User: The target is a bacterial polyphosphate glucokinase: MEVLGIDIGGSGMKAAIVDLKTGEFIGKRKRFKTPQPATPEAMMKTVVKLQKHFDWSGSIGCGFPAAIIDGTVKTASNIDKSWIEKPLANMIRKATGCATRVMNDVDVAGLAEMRFGAGKDHGGTVLILALGTGIGSALFHNQQLMPNTELGHIQFKGDIAEAYAANSIRENEDLSWEVWGKRLNQYLVEVHKLFWPDLIILGGGVSKKFKKYEKYIDSRLNVIPAELKNHAGIVGAACQFL

The starting design is a 73-residue minibinder: MSERFRKLMERLEKLAKKPEFSEEEKAELKRTHKELLGANLPPKEKSKYFNRMLKILQAYRAQELKEEARKKR

Here is the predicted structure of the unmutated complex.
Amino acid sequence: MEVLGIDIGGSGMKAAIVDLKTGEFIGKRKRFKTPQPATPEAMMKTVVKLQKHFDWSGSIGCGFPAAIIDGTVKTASNIDKSWIEKPLANMIRKATGCATRVMNDVDVAGLAEMRFGAGKDHGGTVLILALGTGIGSALFHNQQLMPNTELGHIQFKGDIAEAYAANSIRENEDLSWEVWGKRLNQYLVEVHKLFWPDLIILGGGVSKKFKKYEKYIDSRLNVIPAELKNHAGIVGAACQFL
Amino acid sequence: MSERFRKLMERLEKLAKKPEFSEEEKAELKRTHKELLGANLPPKEKSKYFNRMLKILQAYRAQELKEEARKKR
């Protein structure tokens, strides 16, 4: 029932032991900076450091900032390009001796929200959107994940959607909550017309500020903020063993 | 299961080439998308069919936006 969850991101690599019955951490979280450059060799050394820190020999669940198919990395947008086609799950198994499962970082955060958070008990179509540097997505139907969606990359307003509505755009262009909230609403309306979700859950750090932009979002879209905050990635990484 | 979804994608690709869609054709797109989401497929196949479906839905949506803009002129 205990799994080491590892949340790999562009700036940090975080881990904790997760009790899968409760979704709670056992002990304290540990974080190392993501190596720069974020190459396979450098990042695998950090994975081993995390495993050693926890003195871990059980199962490892990993969230990774890429599309993942059969444990293999398929994309490299915000990590070193040498990651493309690397067999990440097998690399972790070989380096640690631990049974390992790997999935996209937003998909695992979605697993956590669906199991323990804002998506708990929803049987319909649920869309989770992580609003950060870009827009990451996780799509569920009847509690089952449709993996490796990239709904921040859909064409919208003459470019990819995240170039219009990501939180980084709000910060970089110094947009008010009203201007950005209206942009976000336009994106959410479009996504709703493409997928007809019953519920949209907003993740990422900006979801903590939901009250500041909530009034600019069409209430008919059924949009709510994520509940698990910065723990969702680690918890969700471990949830791959449920 | 894979053959079933391959045939569904072929049918939807024909629909996506049409200049306009009837209400029945819109319902077919929505139903097929929900069937894909609920299908018990290996993740690799599911992702492949989802990406095809996304392109079809965006083409359909682009046609709708052009129709809406023309009507508002």

Where do they meet?

Reply: The binder's second and third helices cover a hydrophobic patch formed by the target's Leu139, Met146, Leu194, Phe195 and Trp196, bordered by Asp70, Asn148 and Glu190. The complexes are computer models, and every binding outcome is a prediction drawn from them. Mutations always refer to the binder, and the residues they touch belong to the target.

User: The binder's Gln58, in helix 3, rests against Ile154 and Leu194. Does Q58S improve binding?

Reply: No, a regression is predicted. Serine only grazes Leu194, and the binder's Leu54 loses Leu151 and Ile154. The shorter side chain probably leaves this edge underfilled.

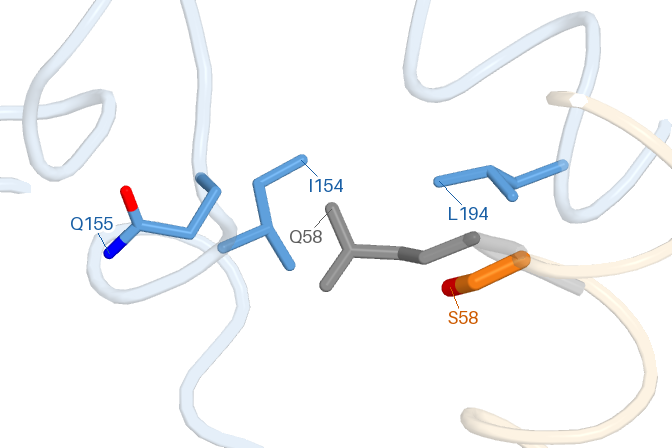
Q58S near Ile154, Gln155 and Leu194, with the old side chain gray, the new one orange and target residues blue. Only one of the repeated predictions is pictured each time, with dashes for its possible hydrogen bonds; the discussion ignores those that don't recur across predictions.

User: Leu54, also in helix 3, sits against Leu151, Ile154 and Phe195. Does L54K hold the target more tightly?

Reply: Seemingly not; its predicted grip loosens sharply, and no reliable binding arrangement emerges. Placing a charge among three hydrophobic residues is likely too costly.

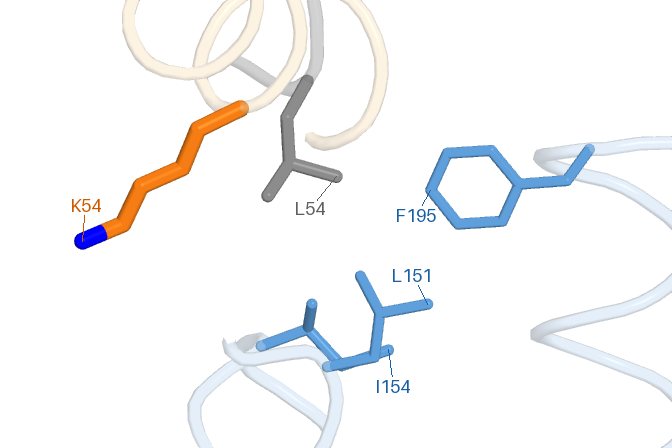
L54K overlaid on the earlier pose, with Leu151, Ile154 and Phe195.

User: Early in helix 3, Pro43 grazes Pro147, while Ser47 grazes Pro147 and Asn148. Should I expect P43E+S47Q to leave binding intact, or change it?

Reply: Expect a change for the better, making this the running best. Glu43 hydrogen-bonds to Asp70's backbone, despite their like charges. Gln47 meets Ile69 and hydrogen-bonds to Asn148's backbone and side chain. Longer polar residues seem to bridge the gap to these loops, though neither mutation can be credited alone.

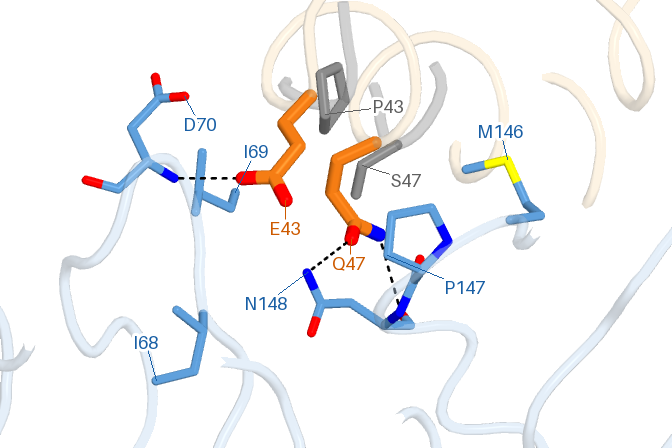
P43E and S47Q beside Ile69, Asp70, Pro147 and Asn148.

User: Lys34, in helix 2, touches His141 and hydrogen-bonds to Thr125 and the Phe195 and Trp196 backbone. Glu43 bonds to Asp70. In helix 3, Leu57 covers Leu194, Phe195 and Trp196, and Arg61 forms a salt bridge with Glu190. Is K34L+E43V+L57V+R61M an improvement?

Reply: No, the prediction is a large regression. The replacements keep some packing, but those hydrogen bonds and the salt bridge vanish, and Val57 reaches only Leu194. Hydrophobic contact apparently cannot replace them.

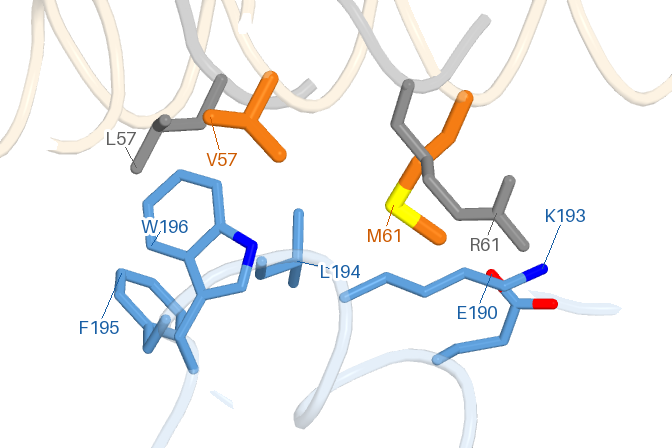
L57V and R61M near Glu190, Leu194, Phe195 and Trp196.

User: Leu37, in helix 2, nestles against Leu139, His141 and Met146. Does L37I grip more tightly?

Reply: Seemingly yes, by the prediction, and it becomes the running best. Isoleucine keeps those partners and adds Phe140, though the binder's Leu54 loses Ile154 and its Leu57 loses Leu194. The different branching may fit better in this particular design.

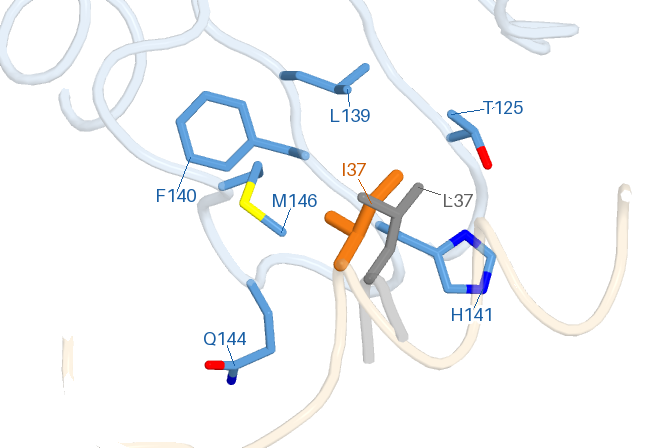
L37I among Leu139, Phe140, His141 and Met146.

User: Leu57 now touches Phe195 and Trp196. Would L57F leave binding intact, or change it?

Reply: It is predicted to change it for the worse. The ring keeps both partners and adds Leu194, so the contacts do not explain the decline.

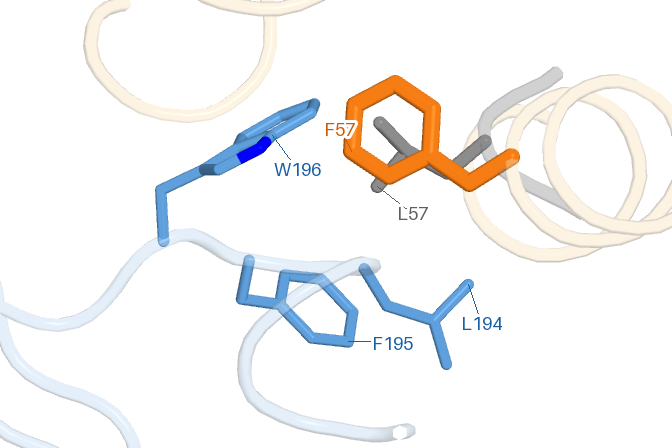
L57F against Leu194, Phe195 and Trp196.

User: Leu36, in helix 2, touches Met146, and Lys44, in helix 3, brushes Ile69 and Asp70. Gln47 meets Ile69 and bonds to Asn148, and Leu57 covers Phe195 and Trp196. Does L36F+K44M+Q47N+L57F improve binding?

Reply: No, it is computed to be far worse. Phe57 again adds Leu194, but Phe36 only skims Met146, Met44 has no lasting partner, and the bonds to Asn148 and Asp70 disappear. Asparagine may be too short at 47, although the blame cannot be separated.

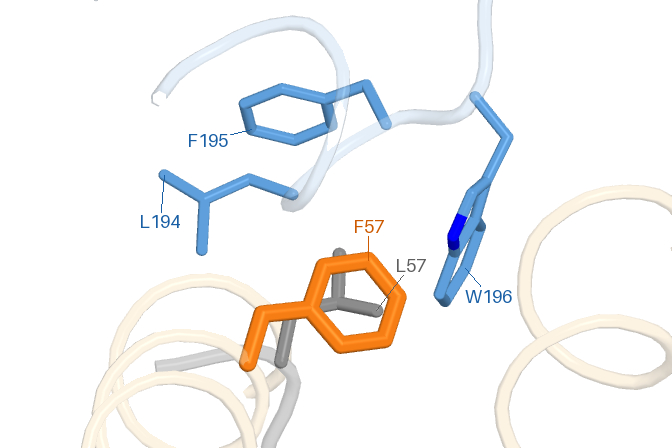
L57F, one of this variant's mutations, with Leu194, Phe195 and Trp196.

User: Lys14, in helix 1, and Ala39, in the loop after helix 2, have no stable target contact. Does K14E+A39S hold on more tightly?

Reply: Seemingly not; the modeled grip is much looser. Neither replacement engages the target, and the binder's Tyr60 loses Trp196 while other packing appears. The contacts offer no clear explanation.

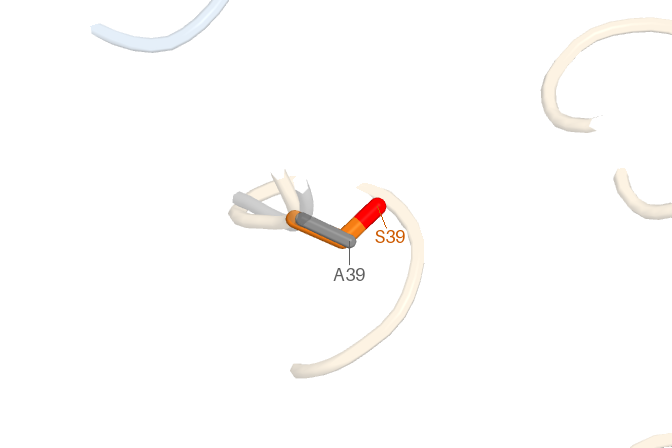
A39S, with no target residue close enough to draw.

User: Along helix 3, Phe50 touches Met146, Thr149 and Phe195, and Leu57 touches Phe195 and Trp196. Gln58 grazes Ile154 and Leu194, and Arg61 pairs with Glu190. Should I expect F50N+L57Y+Q58W+R61H to preserve binding, or change it?

Reply: Expect a large change for the worse, with no dependable pose in the model. Losing the central Phe50 ring while adding bulk at 57 and 58 plausibly spoils the fit.

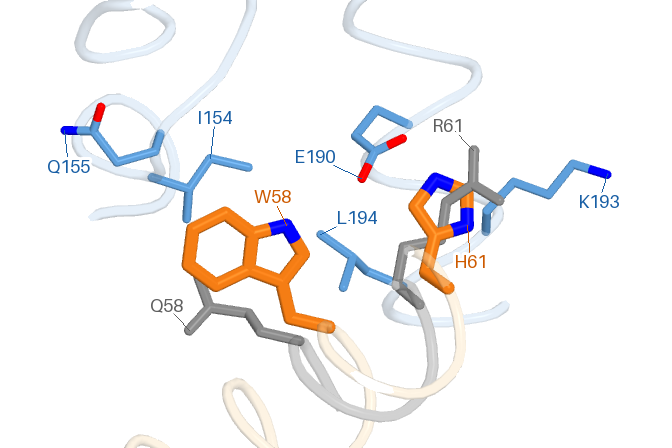
Q58W and R61H overlaid on the earlier pose, near Ile154, Glu190 and Leu194.

User: Leu8, in helix 1, makes no lasting target contact, nor does Ala39. Is L8K+A39S an improvement?

Reply: No, a large regression is predicted. Neither new residue engages the target, yet the binder shifts and its Gln47 loses Ile69 and Asn148. Leu8 may support the binder's own fold, which a charge could disturb.

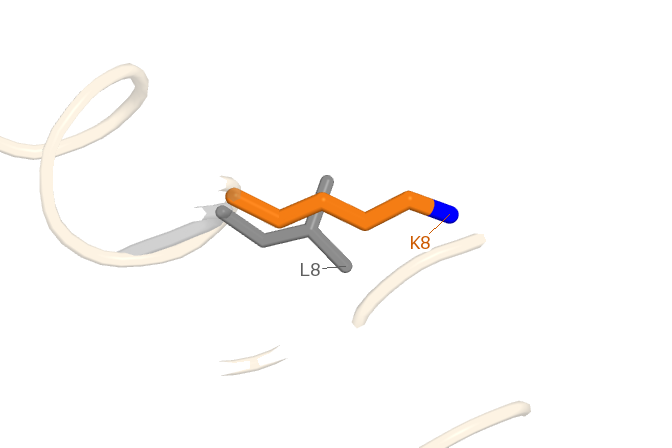
L8K with the old binder laid onto the new pose and no target residue nearby.

User: Leu29, in helix 2, leans on Trp196. Glu43, Gln47 and Arg61 engage Asp70, Asn148 and Glu190, respectively. Does L29I+E43A+Q47N+R61E bind more tightly?

Reply: Seemingly not; predicted binding falls steeply, and the model finds no convincing placement. Glu61 would probably repel Glu190, while the shorter residues at 43 and 47 may fall short of their partners.

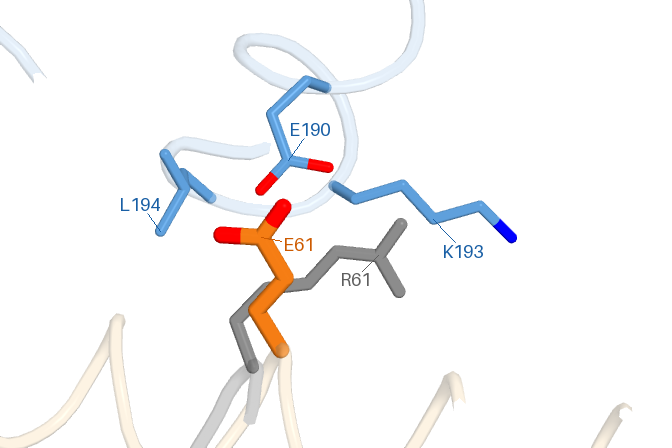
R61E overlaid on the earlier pose, with Glu190, Lys193 and Leu194.

User: His33, in helix 2, lies against Phe195 and Trp196. Should H33Y leave binding intact, or change it?

Reply: It should leave it intact, according to the prediction, so the running best stands. Tyrosine keeps Phe195 and hydrogen-bonds to its backbone but loses Trp196, perhaps an even trade.

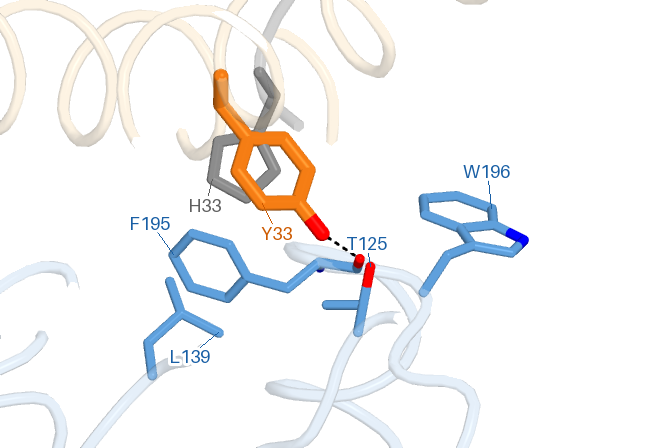
H33Y near Leu139, Phe195 and Trp196.

User: Leu8 and Arg11, both in helix 1, have no regular target partner. Does L8K+R11S improve binding?

Reply: No, the computed result is far worse, with the interface contacts unchanged. Both variants containing L8K fare badly, which hints at a folding role for Leu8, though neither isolates it.

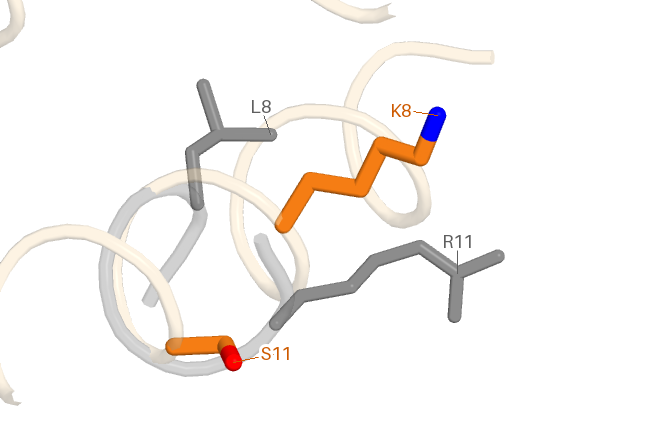
L8K and R11S, with no target residue within drawing range.

User: Leu12, in helix 1, has no stable target contact. Ile37 touches Leu139, Phe140, His141 and Met146, while Glu43 and Gln47 bond to Asp70 and Asn148. Does L12F+I37L+E43Y+Q47A hold on more tightly?

Reply: Seemingly not; its predicted grip loosens. Phe12 stays clear of the target, Leu37 drops Phe140, and Ala47 merely brushes Met146. Tyr43 meets Ile69 and Pro147 and takes over bonding to Asn148, but that apparently cannot offset the losses.

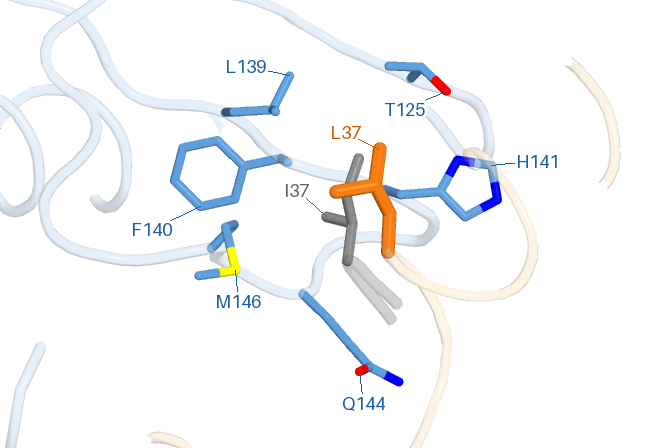
I37L beside Leu139, Phe140, His141 and Met146.

User: His33 touches Phe195 and Trp196, and Ile37 touches Leu139, Phe140, His141 and Met146. Ala39 and Glu67, late in helix 3, lack lasting contacts. Would H33Y+I37L+A39S+E67K leave binding intact, or change it?

Reply: It is predicted to change it for the better, and becomes the running best. Tyr33 bonds to Phe195's backbone while keeping Trp196, and Ser39's backbone bonds to Gln144. Leu37 gives up Phe140, and Lys67 engages nothing. The new bonds may help, but H33Y alone is neutral and A39S also appears in two poor variants, so the gain belongs to the combination.

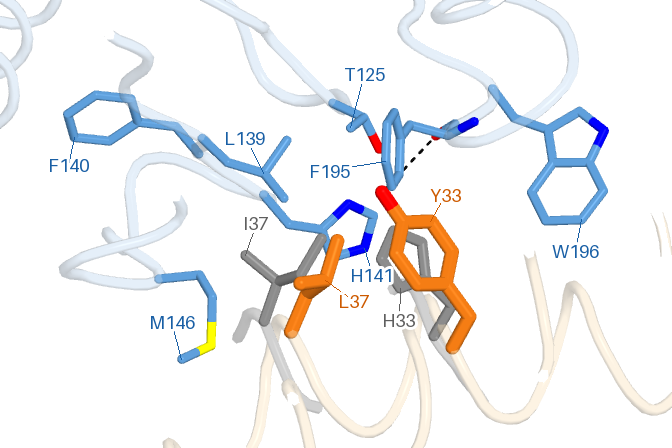
H33Y and I37L with Leu139, His141, Met146, Phe195 and Trp196.

User: Tyr33 now bonds to Phe195, Ser39 to Gln144, and Gln47 to Pro147's backbone and Asn148, while Arg61 pairs with Glu190. Is Y33F+S39F+Q47E+R61H an improvement?

Reply: No, the model indicates a regression. Phe33 retains its packing and Glu47 touches Ile69, but the hydrogen bonds at 33, 39 and 47 go. His61 keeps a hydrogen bond to Glu190 in place of the salt bridge. These losses probably outweigh a new salt bridge from the binder's Lys34 to Asp198.

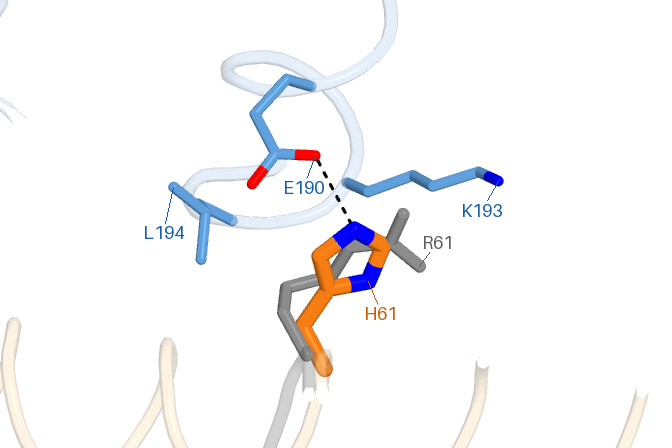
R61H near Glu190, Lys193 and Leu194.

User: Lys34 bonds to Thr125 and Trp196's backbone, Glu43 to Asp70, and Gln47 to Pro147 and Asn148. Phe50 covers Leu139, Met146 and Thr149. Does K34R+E43V+Q47A+F50M grip more tightly?

Reply: Seemingly not; it is predicted to be far looser. Arg34 keeps only His141, Val43 grazes Pro147, Ala47 loses contact, and Met50 reaches just Met146. Losing polar anchors and central packing together is the likely cause.

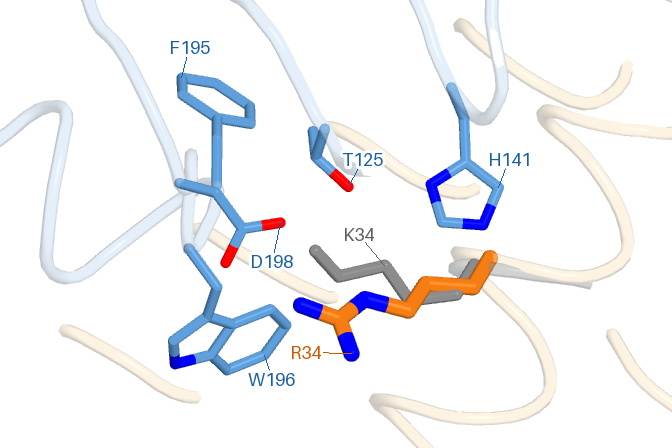
K34R near Thr125, His141, Trp196 and Asp198.

User: Lys34 bonds to Thr125 and Trp196, and Asn40, in the loop, brushes Gln144. In helix 3, Gln58 grazes Ile154, Gln155 and Leu194, and Tyr60 skims Lys193 and Trp196. Should I expect K34A+N40F+Q58S+Y60N to leave binding intact, or change it?

Reply: Expect it to become much worse. Ala34 touches only His141, Ser58 grazes Leu194, and Phe40 and Asn60 find no stable partner. The binder's Lys30 gains bonds to Trp196 and Asp198, apparently too little to replace those lost at 34 and 39.

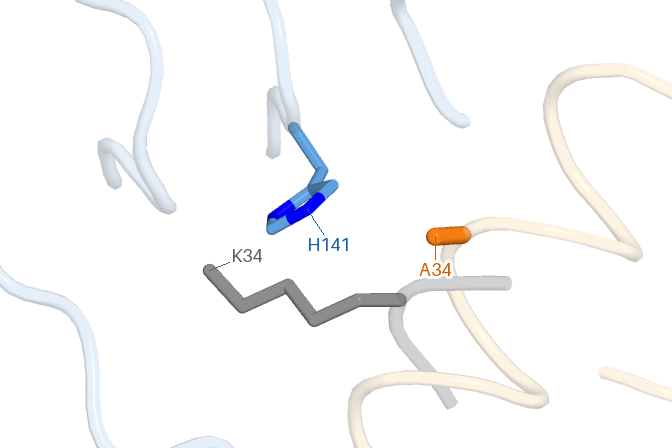
K34A beside His141, with the old binder laid onto the new pose.

User: Which design comes out best overall?

Reply: The one carrying H33Y+A39S+P43E+S47Q+E67K, with position 37 back at leucine. It is predicted to bind far better than the start, with a confidently modeled interface.

Its sequence is: MSERFRKLMERLEKLAKKPEFSEEEKAELKRTYKELLGSNLPEKEKQKYFNRMLKILQAYRAQELKKEARKKR

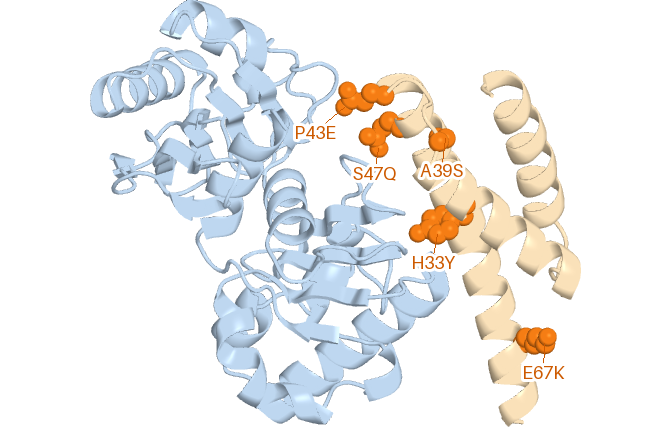
The final complex, with the target pale blue, the binder pale orange and side chains differing from the start as orange spheres.

User: What does this target want from a binder?

Reply: The predictions favor a hydrophobic center ringed by polar anchors. In the center, the binder's Leu37 or Ile37 and Phe50 cover the target's Leu139 and Met146, Leu54 and Leu57 meet Phe195, and a ring at 33 lies against Phe195 and Trp196.

Around it, they favor long polar side chains: Lys34 for the target's Thr125 and Trp196 backbone, Glu43 for the Asp70 backbone, Gln47 for Asn148, and Arg61 for Glu190. The evidence for these comes from combined mutations, so their individual worth is uncertain.

Single mutations argue against lysine at 54, phenylalanine at 57 and serine at 58. More tentatively, the predictions discourage shortening the polar anchors or making them hydrophobic, placing an acid opposite Glu190, giving up Phe50, and putting a charge at position 8, even though it lies away from the interface.